# Mutating a nanobody against an anti-sigma factor antagonist

The target is an anti-sigma factor antagonist from Pseudonocardiaceae.

Target sequence: MELVITADRSDDAVIVRAKGEVDLGTVAQLTSALDAACDEASPPLAVVADLGGVTFLASSGLSALVRAHERCEDAGTPLRVIVGNRAVLRGFEVTGLDKLLDIREGE

Starting nanobody, numbered sequentially along the chain: QVQLVESGGGMVQPGGSLRLSCAASGFTSSYGLSSWVRRAPGKGPEWVSTILVRTGSTSYAESVEGRFTISRDNAKNTLYLQMNSLKPEDTALYYCAKRDIDDDGSTDSYWGQGTQVTVSS

Predicted complex (target, then binder):
Amino acid sequence: MELVITADRSDDAVIVRAKGEVDLGTVAQLTSALDAACDEASPPLAVVADLGGVTFLASSGLSALVRAHERCEDAGTPLRVIVGNRAVLRGFEVTGLDKLLDIREGE
Amino acid sequence: QVQLVESGGGMVQPGGSLRLSCAASGFTSSYGLSSWVRRAPGKGPEWVSTILVRTGSTSYAESVEGRFTISRDNAKNTLYLQMNSLKPEDTALYYCAKRDIDDDGSTDSYWGQGTQVTVSS
């Protein structure tokens, strides 16, 4: 499988960890996990989308994060996105999403 | 079938203003984003501004911040870019782009044909 998703919970957050490639063929797994995390979390819990293991993030993956962001905003839940490499970060930058989402580098 | 049609471009002197419009037909969505992107002569695409569909949050490239304003009229399904204090370096072909994100997470991307903005004395 090109993408592995795991979920975790801490005192402060519901965490979705992704490892591998996010593209049109794999993004449904990420979307489903983010939906579940948004449904489970409420303030003061945050949702953390940990993309530290993601090596490739296609435009469909960017869309999944936009959707998660807007769902979390509706619920009053903070969303934090962790990226692990510059290529993934650049995908957010060239669309202006790095200024709209809470993007952190996890290195 | 989805179409995006830009209009409002033209020639203007430095310091002038223009308002670009992007009329959309054939779709609605619960999530997504709309953007303006420009392409100056001999250069690649440069992102200008983004607005999120649901929240209405906006962002701008540093080169236009404080001078340009993205907005939309949901009743008319139209995206706007108000451009003030125009400079010669703003000369470019301006495109609108939409990314629709359905309730099931599927996405579609659309681009218009572009409208020319020329800023020169």
């Amino acid at each position: 499988m090109e993408l592995v998703i795991t979920a975790d919970r801490s005192d402060d957050a519901v965490i979705v960890r992704a490892k591998g490639e996010v593209d049109l063929g794999t993004v449904a797994q990420l979307t489903s996990a983010l939906d579940a995390a948004c449904d489970e979390a409420s303030p003061p819990l945050a949702v953390v989308a940990d993309l530290g293991g993601v090596t490739f993030l296609a435009s469909s993956g960017l869309s999944a994060l936009v959707r998660a962001h807007e769902r979390c905003e509706d619920a009053g839940t903070p969303l934090r996105v962790i990226v692990g490499n510059r290529a993934v970060l650049r995908g957010f930058e060239v669309t202006g999403l790095d200024k709209l989402l809470d993007i952190r580098e996890g290195e | 079938q989805v179409q995006l049609v830009e209009s409002g471009g033209g020639m203007v002197q430095p310091g002038g203003s223009l308002r670009l419009s992007c009329a959309a037909s054939g779709f609605t969505s619960s999530y997504g984003l709309s953007s303006w992107v420009r392409r100056a002569p001999g250069k690649g695409p440069e992102w200008v501004s983004t607005i999120l569909v649901r929240t209405g949050s906006t962002s701008y490239a540093e080169s236009v911040e404080g001078r340009f304003t993205i907005s939309r009229d949901n009743a008319k399904n139209t995206l706007y870019l108000q451009m003030n204090s125009l400079k010669p370096e703003d000369t470019a072909l301006y495109y609108c782009a939409k990314r629709d994100i359905d309730d099931d997470g599927s996405t579609d991307s659309y681009w218009g044909q572009g409208t020319q903005v020329t800023v020169s004395s």

All structures and binding outcomes here are computer predictions, not measurements.

## Mutant 1

Changing the binder's T to W at position 58, S to F at position 59 and I to M at position 101 makes the modelled interaction much weaker. In the starting design, our reference, binder S59 hydrogen-bonds to the backbone of target G96 and lies against target K99 and L100. Two aromatic rings may crowd this region, but the mutant has no reliable pose to confirm it.

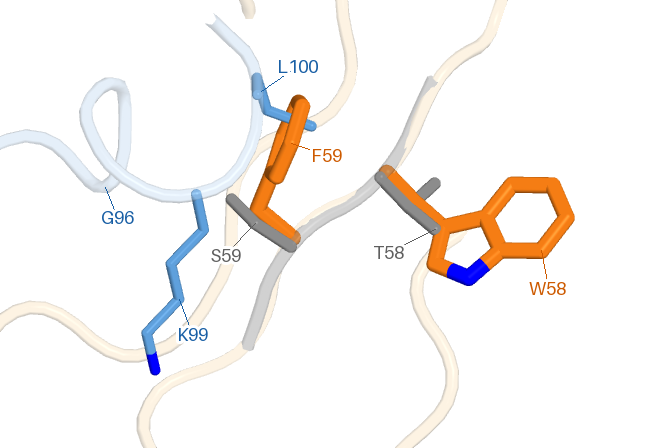
S to F at position 59 and T to W at position 58, overlaid on the reference pose, with old side chains gray, new ones orange and target G96, K99 and L100 blue. The close-ups each come from a single predicted structure, whose polar contacts are dashed; a bond that most other predictions lack is treated as absent in the text.

## Mutant 2

Y to V at position 31, L to D at position 52 and G to P at position 105 are together predicted to be strongly deleterious. In the reference, binder Y31 covers target R67, E70 and R71, while binder L52 meets target E70 and L100. Losing the ring or placing an acid beside E70 could explain why no convincing complex emerges.

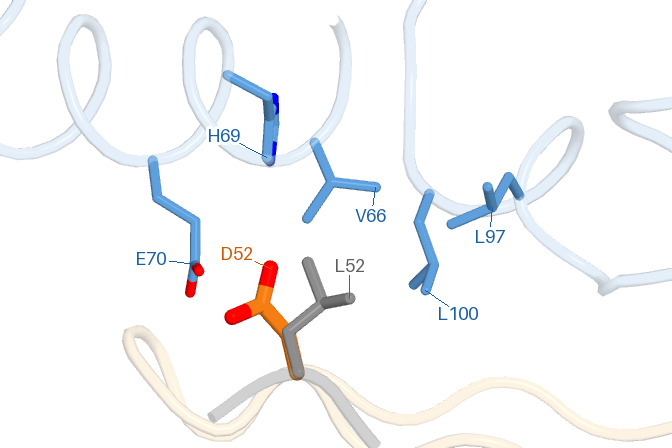
L to D at position 52, overlaid on the reference pose near target V66, E70 and L100.

## Mutant 3

With L to H at position 52, D to E at position 103 and T to S at position 107, the modelled interaction weakens sharply. The pose is uncertain. Histidine makes a hydrophobic contact more polar, and serine offers target S63 less surface, but their effects cannot be separated.

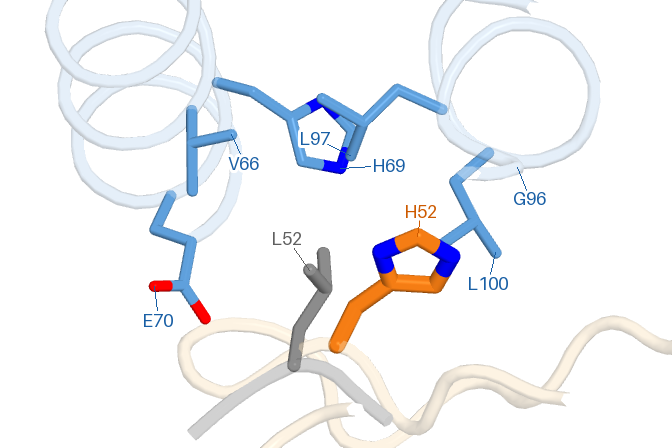
L to H at position 52, overlaid on the reference pose near target V66, E70 and L100.

## Mutant 4

I to T at position 101 is predicted to be highly deleterious by itself. This CDR3 isoleucine rests against the target helix at S63, V66 and R67. With the smaller, polar threonine, the binder cannot be placed reliably, suggesting that nonpolar bulk matters here.

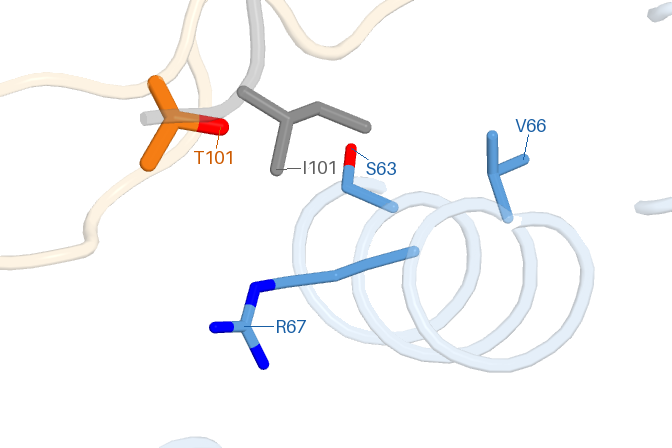
I to T at position 101, overlaid on the reference pose beside target S63, V66 and R67.

## Mutant 5

Combining L to E at position 52, T to V at position 55 and I to V at position 101 greatly weakens the modelled interaction. No dependable pose remains. All three original residues touch one target helix, with binder T55 against target E70 and E73, so several contacts may suffer at once.

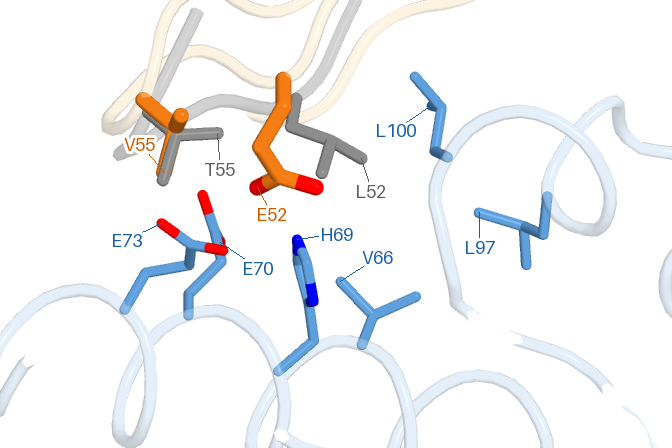
L to E at position 52 and T to V at position 55, overlaid on the reference pose near target E70, E73 and L100.

## Mutant 6

Y to P at position 31, S to R at position 59 and G to R at position 105 give a far weaker modelled interaction. Proline removes the aromatic contact in CDR1, and binder R59 would bring positive charge near target K99. Without a trustworthy pose, both explanations are tentative.

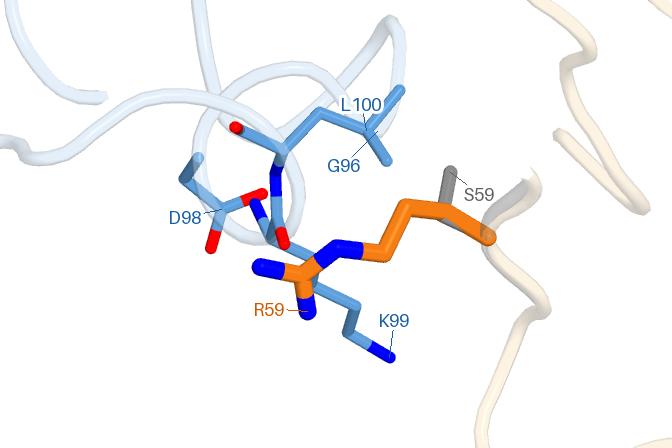
S to R at position 59, overlaid on the reference pose near target G96, D98, K99 and L100.

## Mutant 7

Alone, S to E at position 59 is predicted to be severely deleterious. Glutamate might seem a natural partner for target K99, yet no credible pose results. The serine sits close to the backbone of target G96, where a long, charged side chain probably fits poorly.

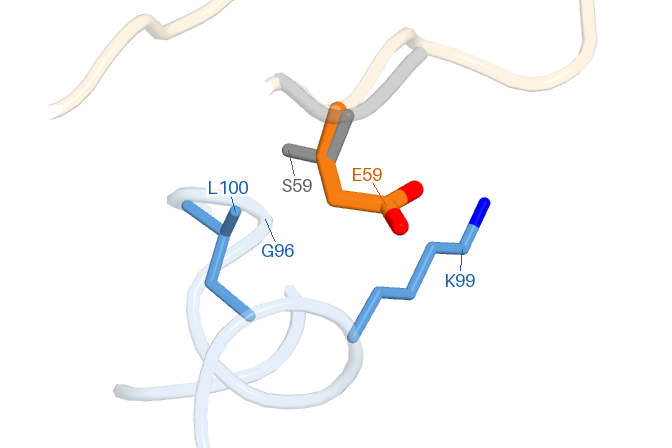
S to E at position 59, with target G96, K99 and L100.

## Mutant 8

The mutations S to T at position 57 and T to V at position 107 leave the modelled interaction much weaker. In the reference, binder S57 only grazes target L100, and binder T107 rests on target S63. These modest contacts do not explain why the pose becomes unreliable.

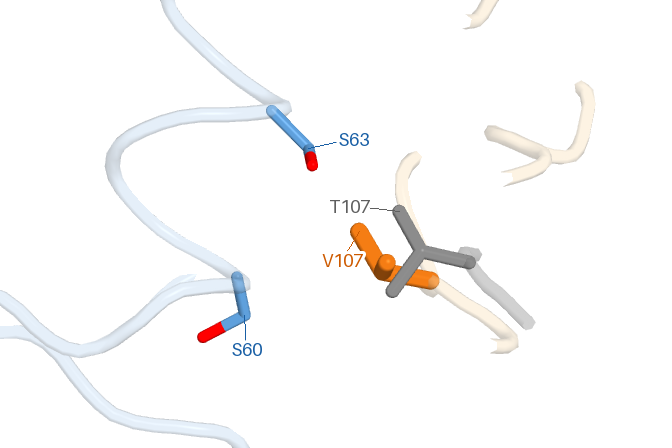
T to V at position 107, with target S60 and S63.

## Mutant 9

L to E at position 52, now on its own, is predicted to be strongly deleterious. The leucine lies between target E70 and L100, and the mutant has no convincing pose. A carboxylate would plausibly repel the first and pack poorly on the second, which may also contribute in mutants 2 and 5.

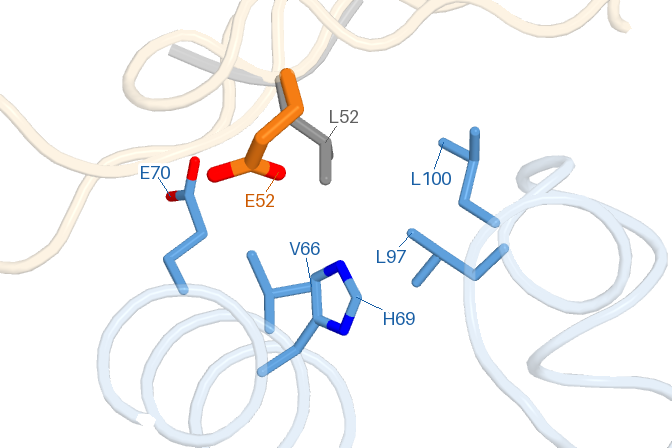
L to E at position 52, overlaid on the reference pose near target V66, E70 and L100.

## Mutant 10

R to L at position 54 with S to A at position 59 is predicted to be neutral, so the reference stays. Binder L54 gives up the salt bridge to target D74 but keeps its packing and its backbone hydrogen bond to target E70. Binder A59 still lies against target K99 and L100. Hydrogen bonds to target T95 and G96 disappear, perhaps offset by a new one from the backbone of binder G32 to target E70.

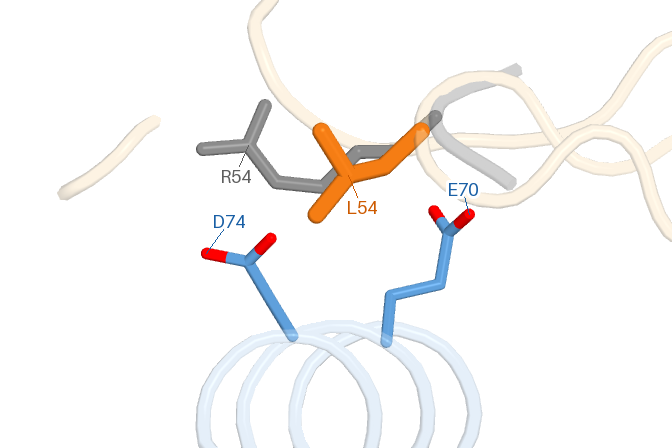
R to L at position 54, with target E70 and D74.

## Mutant 11

L to F at position 33 makes the modelled interaction much stronger. This CDR1 leucine contacts only target L97, whereas phenylalanine also reaches target L62, V66 and T95. The ring appears to fill a largely hydrophobic hollow. Nearby, binder L52 gains contact with target V66, binder I101 trades V66 for target A64, and the backbone of binder D102 hydrogen-bonds to target R67. This mutant becomes the reference.

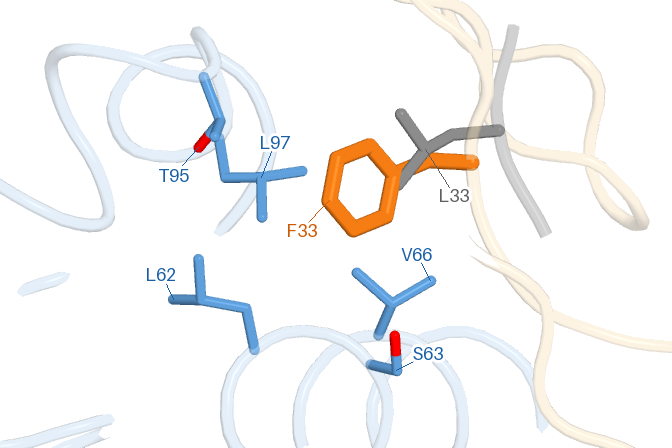
L to F at position 33, with target L62, V66, T95 and L97.

## Mutant 12

Pairing D to W at position 100 with I to V at position 101 weakens the modelled interaction. The tryptophan, like the aspartate, hardly reaches target S63. Valine keeps target S63 and R67 but loses A64, consistent with a preference for isoleucine, although either mutation could be responsible.

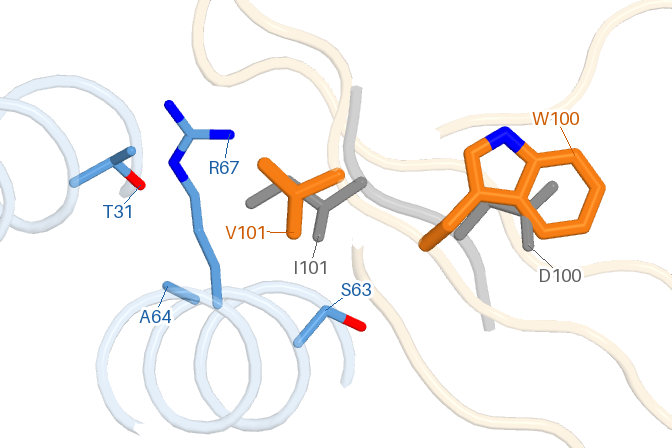
D to W at position 100 and I to V at position 101, with target S63, A64 and R67.

## Mutant 13

For F to Y at position 33, T to N at position 50 and S to H at position 59, the prediction is strongly deleterious. No reliable pose is found. Tyrosine may bury a hydroxyl among hydrophobic groups, while the other mutations replace residues that hydrogen-bond to the target backbone at T95 and G96.

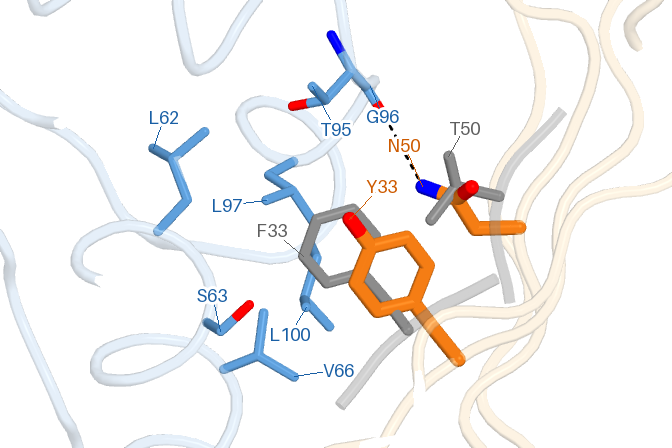
F to Y at position 33 and T to N at position 50, with target L62, V66, T95 and L97.

## Mutant 14

L to F at position 52, G to N at position 105 and S to Y at position 109 weaken the modelled interaction greatly. Binder F52 adds contacts with target H69, L97 and L101, but the pose shifts. Binder Y31 leaves target E70 and R71, and binder position 109 loses its hydrogen bond to target S59. More contact at one residue need not improve the whole interface.

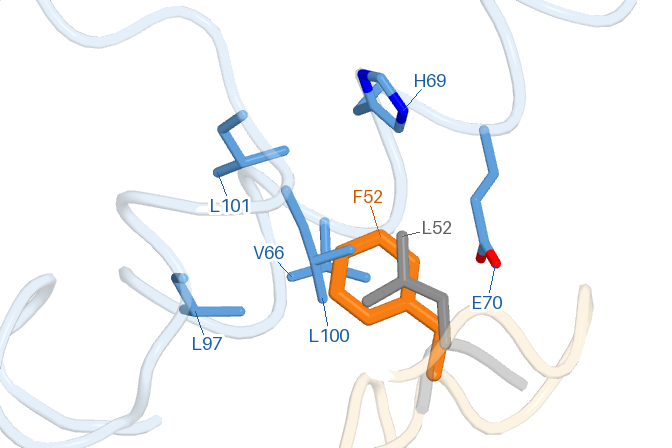
L to F at position 52, with target H69, E70, L97, L100 and L101.

## Mutant 15

S to T at position 35 leaves the modelled interaction essentially unchanged and is not kept. Both side chains merely brush target T95, so the extra methyl group seems to have little to act on.

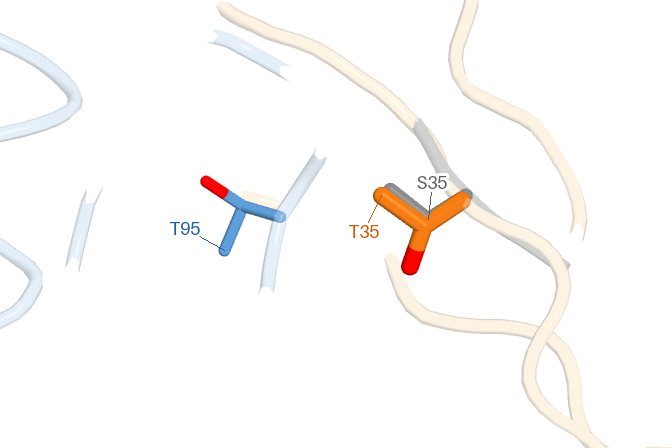
S to T at position 35, with target T95.

## Mutant 16

T to Y at position 50 is predicted to be highly deleterious. This CDR2 threonine hydrogen-bonds to the backbone of target T95. Tyrosine also carries a hydroxyl, but its ring is probably too large for so close an approach, and the pose becomes uncertain.

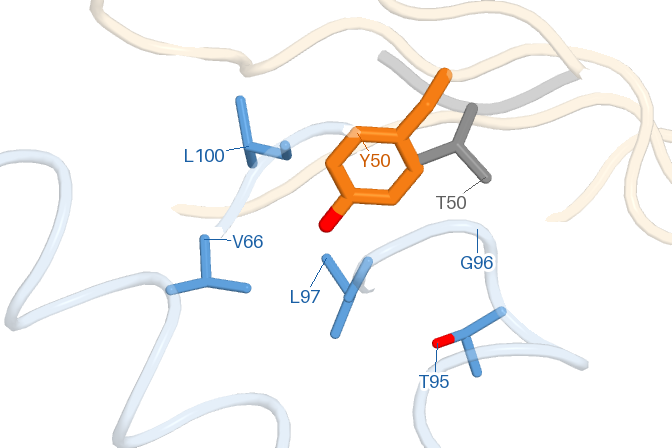
T to Y at position 50, with target T95, G96, L97 and L100.

## Mutant 17

With V to T at position 53 and T to A at position 107, the modelled interaction gets stronger. Binder position 53 still only skims target E70, and position 107 rests on target S60 before and after. The backbone of binder D103 even loses a hydrogen bond to target R67, so the contacts do not explain the gain. Both mutations enter the reference.

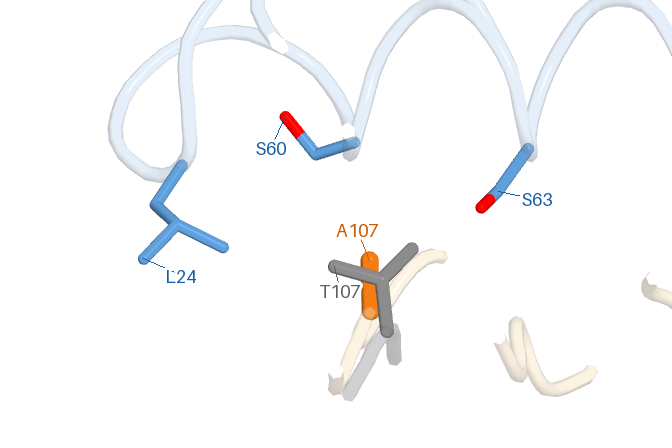
T to A at position 107, with target L24, S60 and S63.

## Mutant 18

R to F at position 99, G to Y at position 105 and S to D at position 109 are together predicted to be beneficial. Where glycine scarcely reaches the target, binder Y105 lies along target A28, T31, S32 and D35 and hydrogen-bonds to D35. Binder F99 packs against target S59 and binder D109 hydrogen-bonds to it, both replacing marginal contacts. The wider CDR3 footprint probably helps, though no single mutation can be credited. All three are kept.

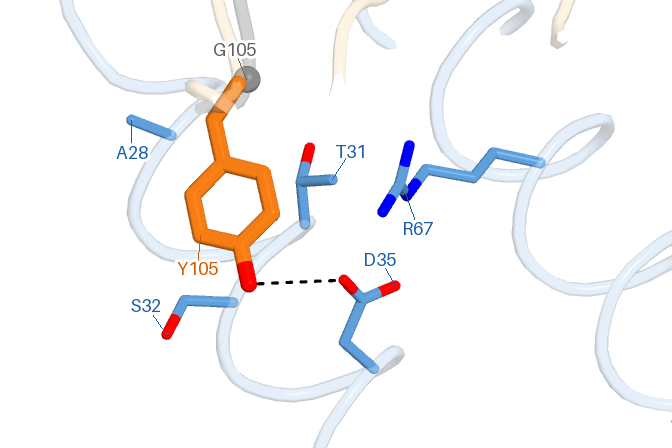
G to Y at position 105, with target A28, T31, S32 and D35.

## What the target wants

Mutant 18 is the best design, predicted to bind much more strongly than the start. It carries the new residues F33, T53, F99, Y105, A107 and D109.

Final sequence: QVQLVESGGGMVQPGGSLRLSCAASGFTSSYGFSSWVRRAPGKGPEWVSTILTRTGSTSYAESVEGRFTISRDNAKNTLYLQMNSLKPEDTALYYCAKFDIDDDYSADDYWGQGTQVTVSS

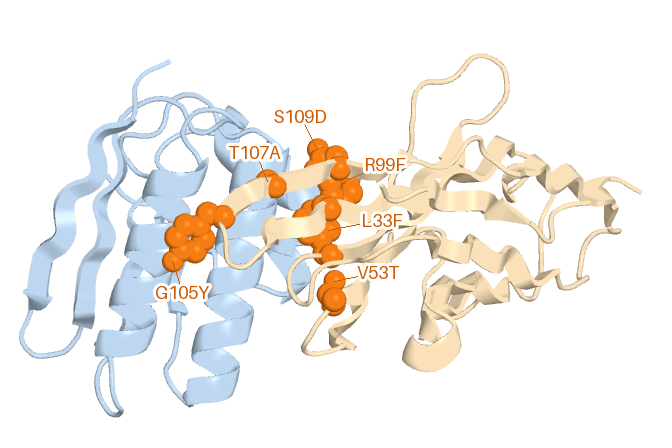
The final complex, with the target pale blue, the binder pale orange and the mutated side chains as orange spheres.

The predictions favor a hydrophobic center: binder F33 against target L62, V66, T95 and L97, flanked by leucine at binder position 52 and isoleucine at 101. F33 is the only gain traced to a single mutation. Around this center, binder Y31, R54 and T55 hold the target helix near E70, and framework W47 covers target V94 to G96.

Small side chains are favored at binder positions 50 and 59, close to the target backbone. In CDR3, the predictions favor aromatic residues at 99 and 105 together with a hydrogen-bond acceptor at 109.

They argue against an acid at binder position 52 or 59, a bulky ring at 50, and a small polar residue at 101.